Improving a helical minibinder against an AB hydrolase-1 domain-containing protein

The starting design is an 87-residue minibinder with three helices, modelled on an AB hydrolase-1 domain-containing protein. All structures and binding effects described here are computed, and none has been measured.

Target sequence: MYFPTFRSAAVHAAAALCLLTAATAPAFAAPIRNIVLVHGAFVGGAGWRPVYDILTRDGYQVTLVQEPLTSFNDDVTATRRVLDDLDGPAVLVGHSYGGAIITEAGNDDHVKALVYIAAHALDVGETEASNGKKYPNSTKAVIRTPDNFLYLNPADYPSDFAADLPRAQAEFEAHAQMPTSASVFTALIPDPAWKSKPSWYMVAKADKIINPDLERMYAARAHAHTVEIDGASHSVYESHPREVAALIEQAAQSAQ

Starting binder: GEEEAARYRAFLKTTPALDAVLFEEVEASGSPRLDDLYNEYLSAVGNLQVKLILYAKSDDPGERERYLAEAREAYEEVLDALERMAR

Folding the sequences together gives this model.
């Protein structure tokens, strides 16, 4: 006997069905066509360009949210504006702080799947700041302005945020940062969307901005279909766009 | 080659239903061990599908061979996690 006895008839039936259905597949139902990409703190939407190019070539309708990074509520509002204008179901994708945004905005009825790219999948009562204390990151680059916005020291940005990008690109992006209100990192999410929506997660294994063990905890708690990318910095969506696009397409093909 | 990849794609069409059944059983059990194994299963399924997508999109024979080998490894991890959950 190749399989031990399952404790439940439902689990036995499901496992047996999976093993028996490898012959020929029926025609695929059409995948979800709408993809909404939400950037993180310190950056704008332009970094999605390599992922955008792949997804649009593959026939998806891709929208980039250009949230202002002025407050969590402003950023969620910007995301909801995009969702409200969609013509059908969508995959909602967040990088970094964009994970907190999609965890709030993802309760929208258009959203059928969540994709977290090195991103915060917060639970009730958590903030990014509180989780960052539990799982310390590896950067000292954060600078605070007098009006309580944050950015990364441009001298440290290439090594801490974008270590696997070409140096000239990382240096340019260090000077193209969007300063981010410190208030976004203490935002709370009362009803996390990953509790009711299927999730996919990409772990960036060399991430210095979000501790990779925190990324793994988020992925495990959300029961996400998870991939880990060796050598990837926090800028994984720029350095590994084929893998990121493949994960997004998996979500679009798998979700209802 | 393509016959092997087709077999894995056919398996993946059943995983949404399997995921739901396994989640209900794991949640009902309250077992940290089964929860850990369920997450291993989900990770293996994620890797399997990503590697098959990369395999299908690659024009380079060396990359295609590597992605298919990685998909095969992920498929064996799926089966191992399911088997261990059954114990």

The binder's second helix runs across the target's His223 to Val227 stretch and on to the helix bearing Arg242, Ala246 and Gln250. Its first helix rests on the target's N-terminal region, around Ala14 and Cys18, and its third supplies a salt bridge from Glu63 to the target's Arg242. Each round makes replacements in the current lead, the best design so far, and is compared with it.

Round 1 makes D19S and R87V, and predicted binding is much weaker. No reliable bound structure emerges. The binder's Arg87 only grazes the target, whereas its Asp19 hydrogen bonds to the target's His225. Serine may be too short to keep that bond.

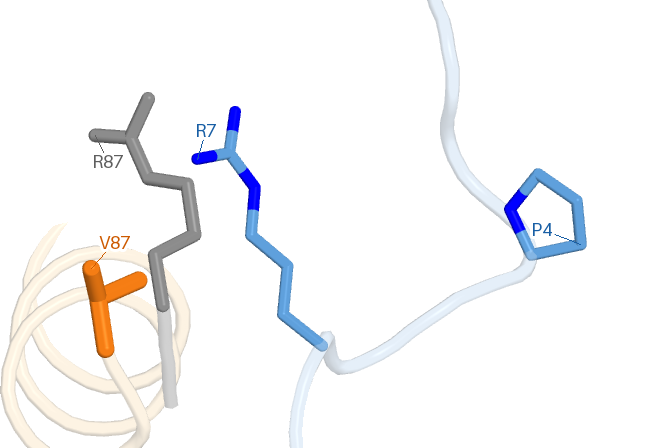
R87V near target Pro4 and Arg7, with the old side chain gray, the new one orange and target residues blue. The close-ups each come from a single predicted structure, whose polar contacts are dashed; the description keeps to bonds found in a majority of the models.

Round 2 tries V45F and E83R, a pair strongly disfavored by the calculation. Again the binder cannot be placed with confidence. Its Val45 lies against the target's His225, where a phenyl ring may not fit, though the charge reversal at Glu83, near the target's Tyr2, could also matter.

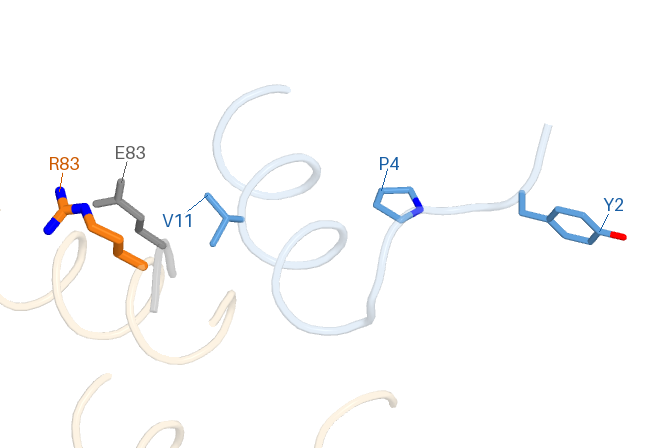
E83R with target Tyr2, Pro4 and Val11.

Round 3 makes Y38F alone, which is predicted to be beneficial and enters the lead. Both rings pack against the target's His223. The tyrosine hydroxyl has no hydrogen bond to the target, so removing it may spare the cost of burying an unpaired polar group.

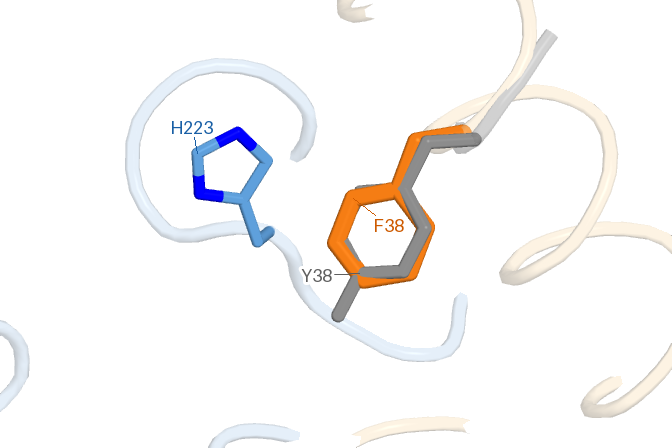
Y38F beside target His223.

Round 4 pairs N39Q with G46L and is expected to hurt badly. The binding mode becomes uncertain. The binder's Asn39 hydrogen bonds to the backbone of the target's Ala220, a geometry that a longer amide may miss. Gly46 sits just above target residues His225 to Val227, probably leaving little room for leucine.

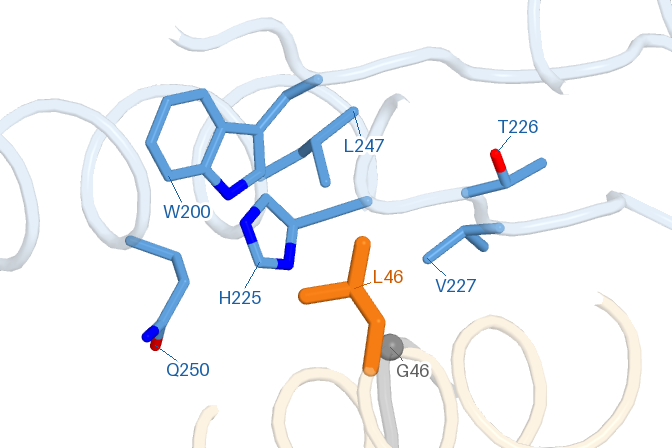
G46L among target His225, Thr226, Val227 and Gln250.

With T14N and L42I in round 5, the design is predicted to bind much more weakly. Asn14 keeps its contact with the target's Cys18 and adds a hydrogen bond to Thr21. However, Ile42 loses the contact leucine has with the target's His223, and the binder's Lys13 leaves the target's Phe28. The lost packing may outweigh the polar gains.

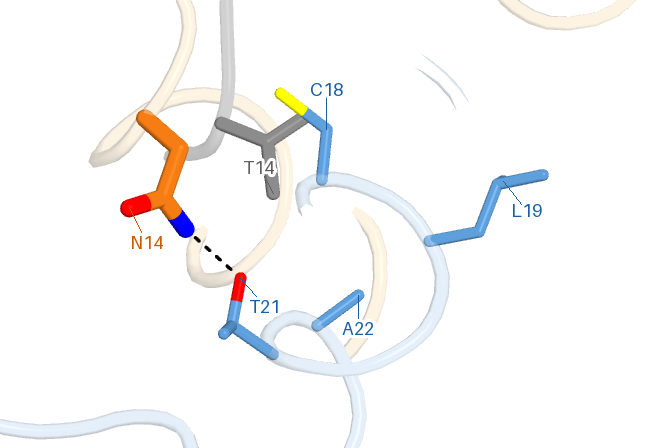
T14N near target Cys18 and Thr21.

Round 6 introduces N39A and Q49F, predicted to be strongly deleterious. No convincing complex forms in the model. Alanine cannot make Asn39's hydrogen bond to the target's Ala220, while phenylalanine replaces a polar residue resting on the target's Gln250. Either could be responsible.

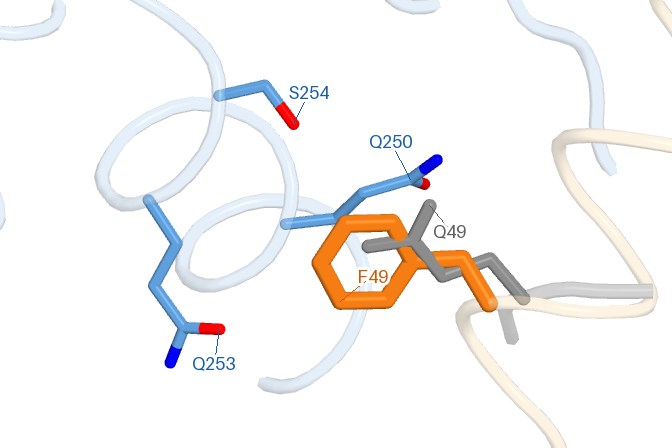
Q49F with target Gln250, Gln253 and Ser254.

In round 7, F23W and A86M make predicted binding much weaker. Trp23 stays on the target's His223, while Met86 trades alanine's contacts with the target's Ser8 and Val11 for His12 and Ala15. Several contacts appear elsewhere too, so the contacts offer no clear explanation for the decline.

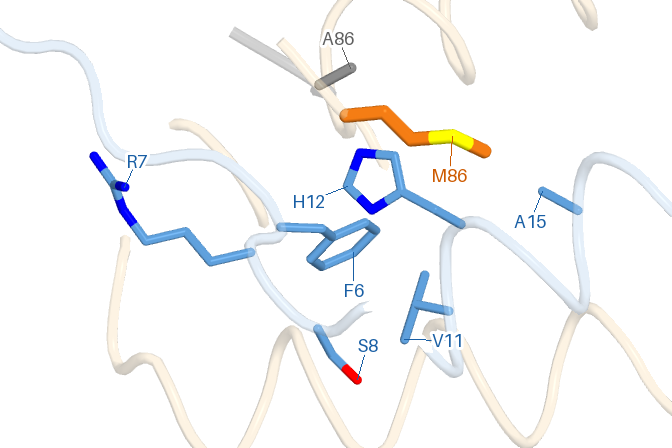
A86M near target Ser8, Val11, His12 and Ala15.

Round 8 combines Q49F with A86G and is strongly favored by the calculation, so both are carried forward. Phe49 covers the target's Gln253 as well as Gln250. Gly86 exchanges side-chain packing for backbone hydrogen bonds with the target's Arg7 and Ser8, perhaps because it allows a closer approach. Since Phe49 is accommodated here, N39A becomes the likelier cause of the result in round 6.

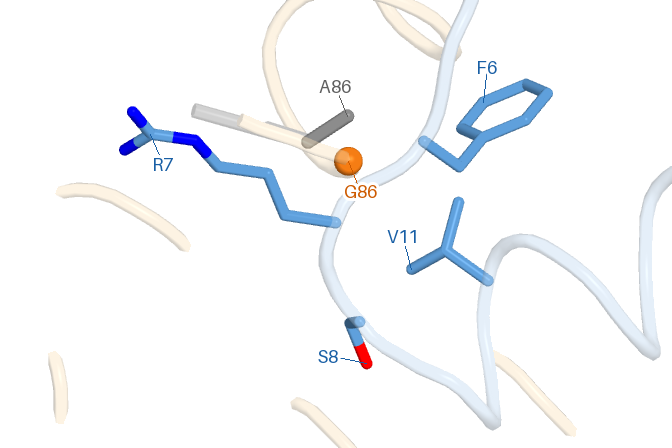
A86G beside target Arg7, Ser8 and Val11.

Round 9 tests L42Y and G86A, which are expected to hurt greatly. The model no longer settles on a placement. Earlier leads dock with Ala86, so suspicion falls mainly on tyrosine, which may be too large for Leu42's place against the target's His223, Ala224 and His225.

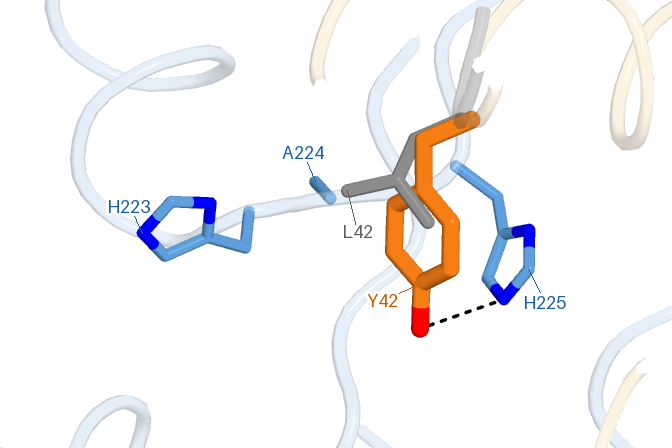
L42Y against target His223, Ala224 and His225.

Round 10 makes F23A and E77R, and the design is predicted to bind more tightly, becoming the current lead. Ala23 gives up the ring contact with the target's His223, and position 77 has no lasting target contact before or after. The binder's Ser43 gains a hydrogen bond to the backbone of the target's Thr226, so the second helix may sit better, despite some packing lost elsewhere.

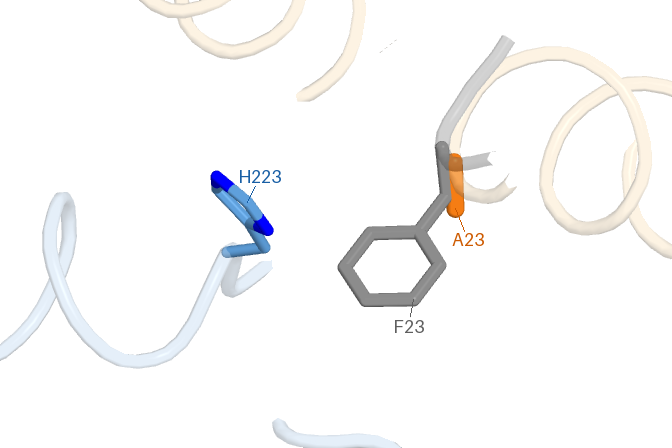
F23A near target His223.

For K13R and L42R in round 11, predicted binding is much weaker. Arg13 touches the target's Ala27 as well as Phe28. Arg42 hydrogen bonds to the target's His225 and the backbone of His223, but keeps only one of leucine's packing partners, His225. The binder's Asp19 also loses its bond to His225. New hydrogen bonds seem a poor substitute for leucine's fit.

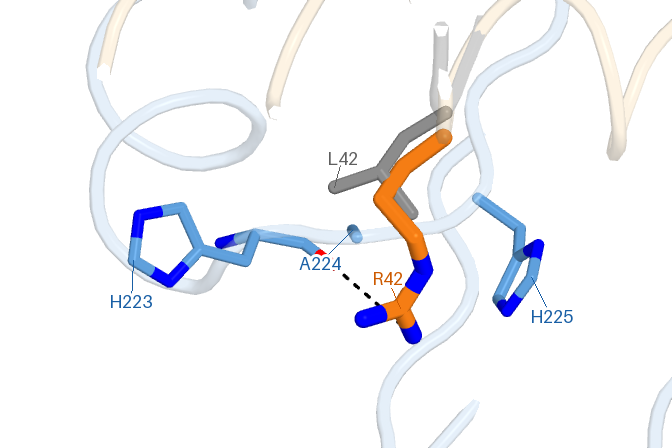
L42R with target His223, Ala224 and His225.

Round 12 brings K13Y and F49Y, together predicted to be neutral, and the lead is unchanged. Tyr13 rests on the target's Phe28 as lysine does. Tyr49 keeps phenylalanine's packing and adds a hydrogen bond to the target's Gln253, which may be worth little where water can compete.

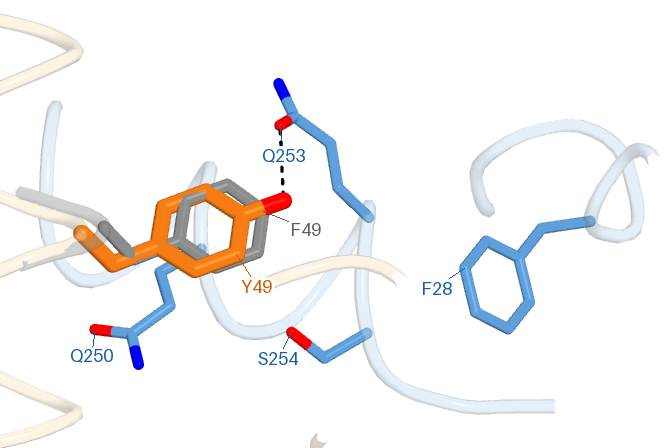
F49Y near target Gln250, Gln253 and Ser254.

Round 13 makes V50Q, K57L and R87H, a set heavily disfavored by the calculation. Gln50 hydrogen bonds to the backbone of the target's Glu243 but abandons Ala246 and Leu247, a nonpolar patch that suits valine. Leu57 cannot keep lysine's salt bridge to the target's Asp58, and His87 swaps a backbone bond to the target's Arg7 for contact with Tyr2. The binder shifts, and its first helix loses packing.

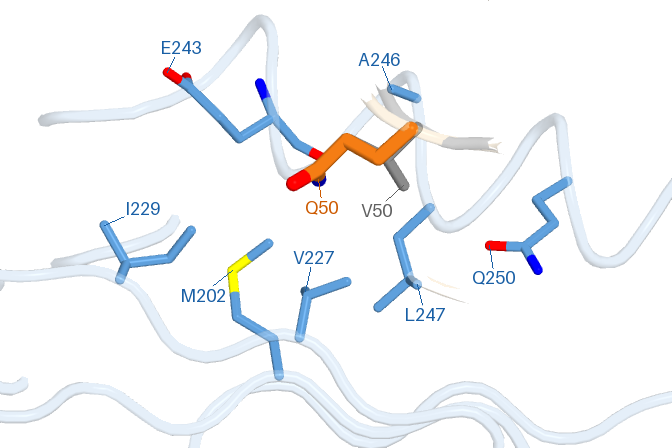
V50Q among target Val227, Glu243, Ala246 and Leu247.

L12M and L54F, in round 14, are predicted to be markedly deleterious. Met12 only brushes the target. Phe54 stays on the target's Arg242 but moves from Ala246 to Glu243. The binder's Val50 and Ile53 each lose a contact and its Glu63 loses the salt bridge to Arg242, suggesting that the ring crowds its neighbors out of position.

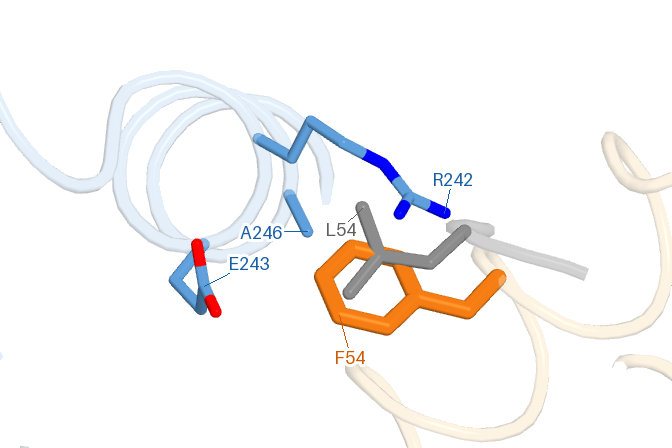
L54F beside target Arg242, Glu243 and Ala246.

Round 15 applies L48M, F49G and R87Q, which are expected to help, and all three join the lead. Neither Met48 nor Gln87 holds a target contact, and Gly49 gives up phenylalanine's packing. The binder's Val45, however, gains a backbone hydrogen bond to the target's Gln250. Removing the ring may let that glutamine reach the helix, although no replacement can be credited alone.

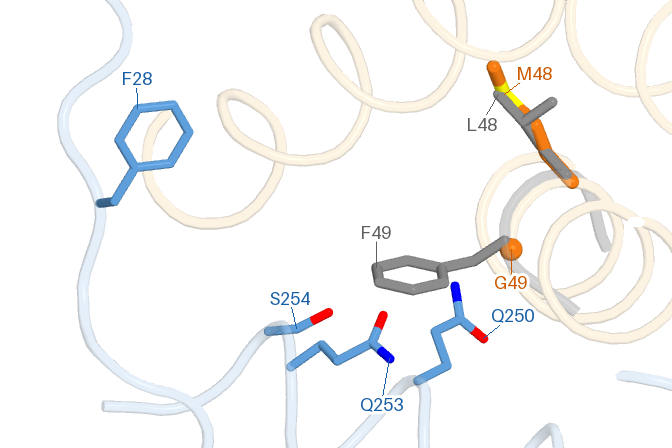
F49G and L48M near target Phe28, Gln250, Gln253 and Ser254.

Round 16 tries E25Q and G49Q, and the design is predicted to bind more weakly, so neither is kept. Position 25 loses only a glancing contact with the target's Ser8. Gln49 packs on the target's Gln250, but Val45's backbone bond to that residue disappears, as does the contact between the binder's Pro16 and the target's Ser254. This fits the idea that a side chain at 49 obstructs that bond.

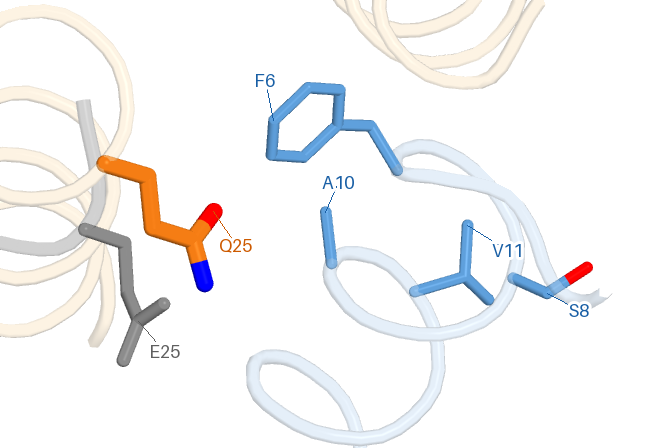
E25Q near target Phe6, Ser8 and Val11.

The best design overall comes from round 15. It carries F23A, Y38F, L48M, Q49G, E77R, A86G and R87Q, has a confidently modelled interface, and is predicted to bind much more tightly than the start.

Final binder: GEEEAARYRAFLKTTPALDAVLAEEVEASGSPRLDDLFNEYLSAVGNMGVKLILYAKSDDPGERERYLAEAREAYERVLDALERMGQ

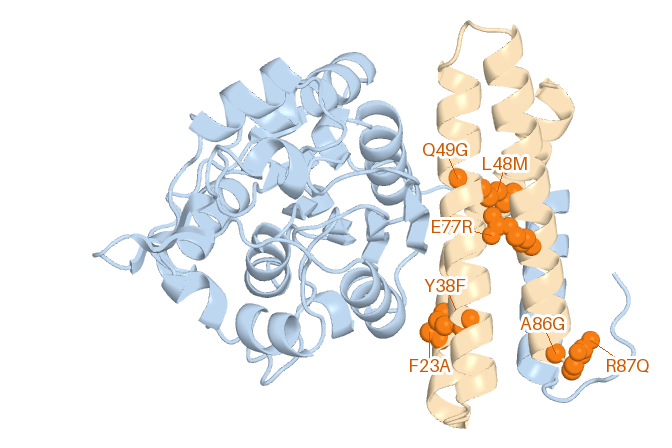
The final complex, with the target pale blue, the binder pale orange and side chains that differ from the start as orange spheres.

For this target, the predictions favor a closely fitted second helix. The binder needs a nonpolar ring at 38 against the target's His223, leucine at 42 against His223 to His225, and aliphatic Val50, Ile53 and Leu54 around the target's Ala246. The favored polar anchors are the binder's Asp19 to His225, Asn39 and Ser43 to the target backbone, Lys57 to Asp58 and Glu249, and Glu63 to Arg242. Small residues appear to suit binder positions 23, 46 and 86, while 49 accepts an aromatic ring but is glycine in the best design.

The predictions disfavor added bulk at binder positions 42, 45, 46 and 54, changes to Asn39, and trading nonpolar packing for hydrogen bonds at 42 or 50. Only Y38F is tested alone, so the other preferences are inferences from grouped replacements and modelled contacts.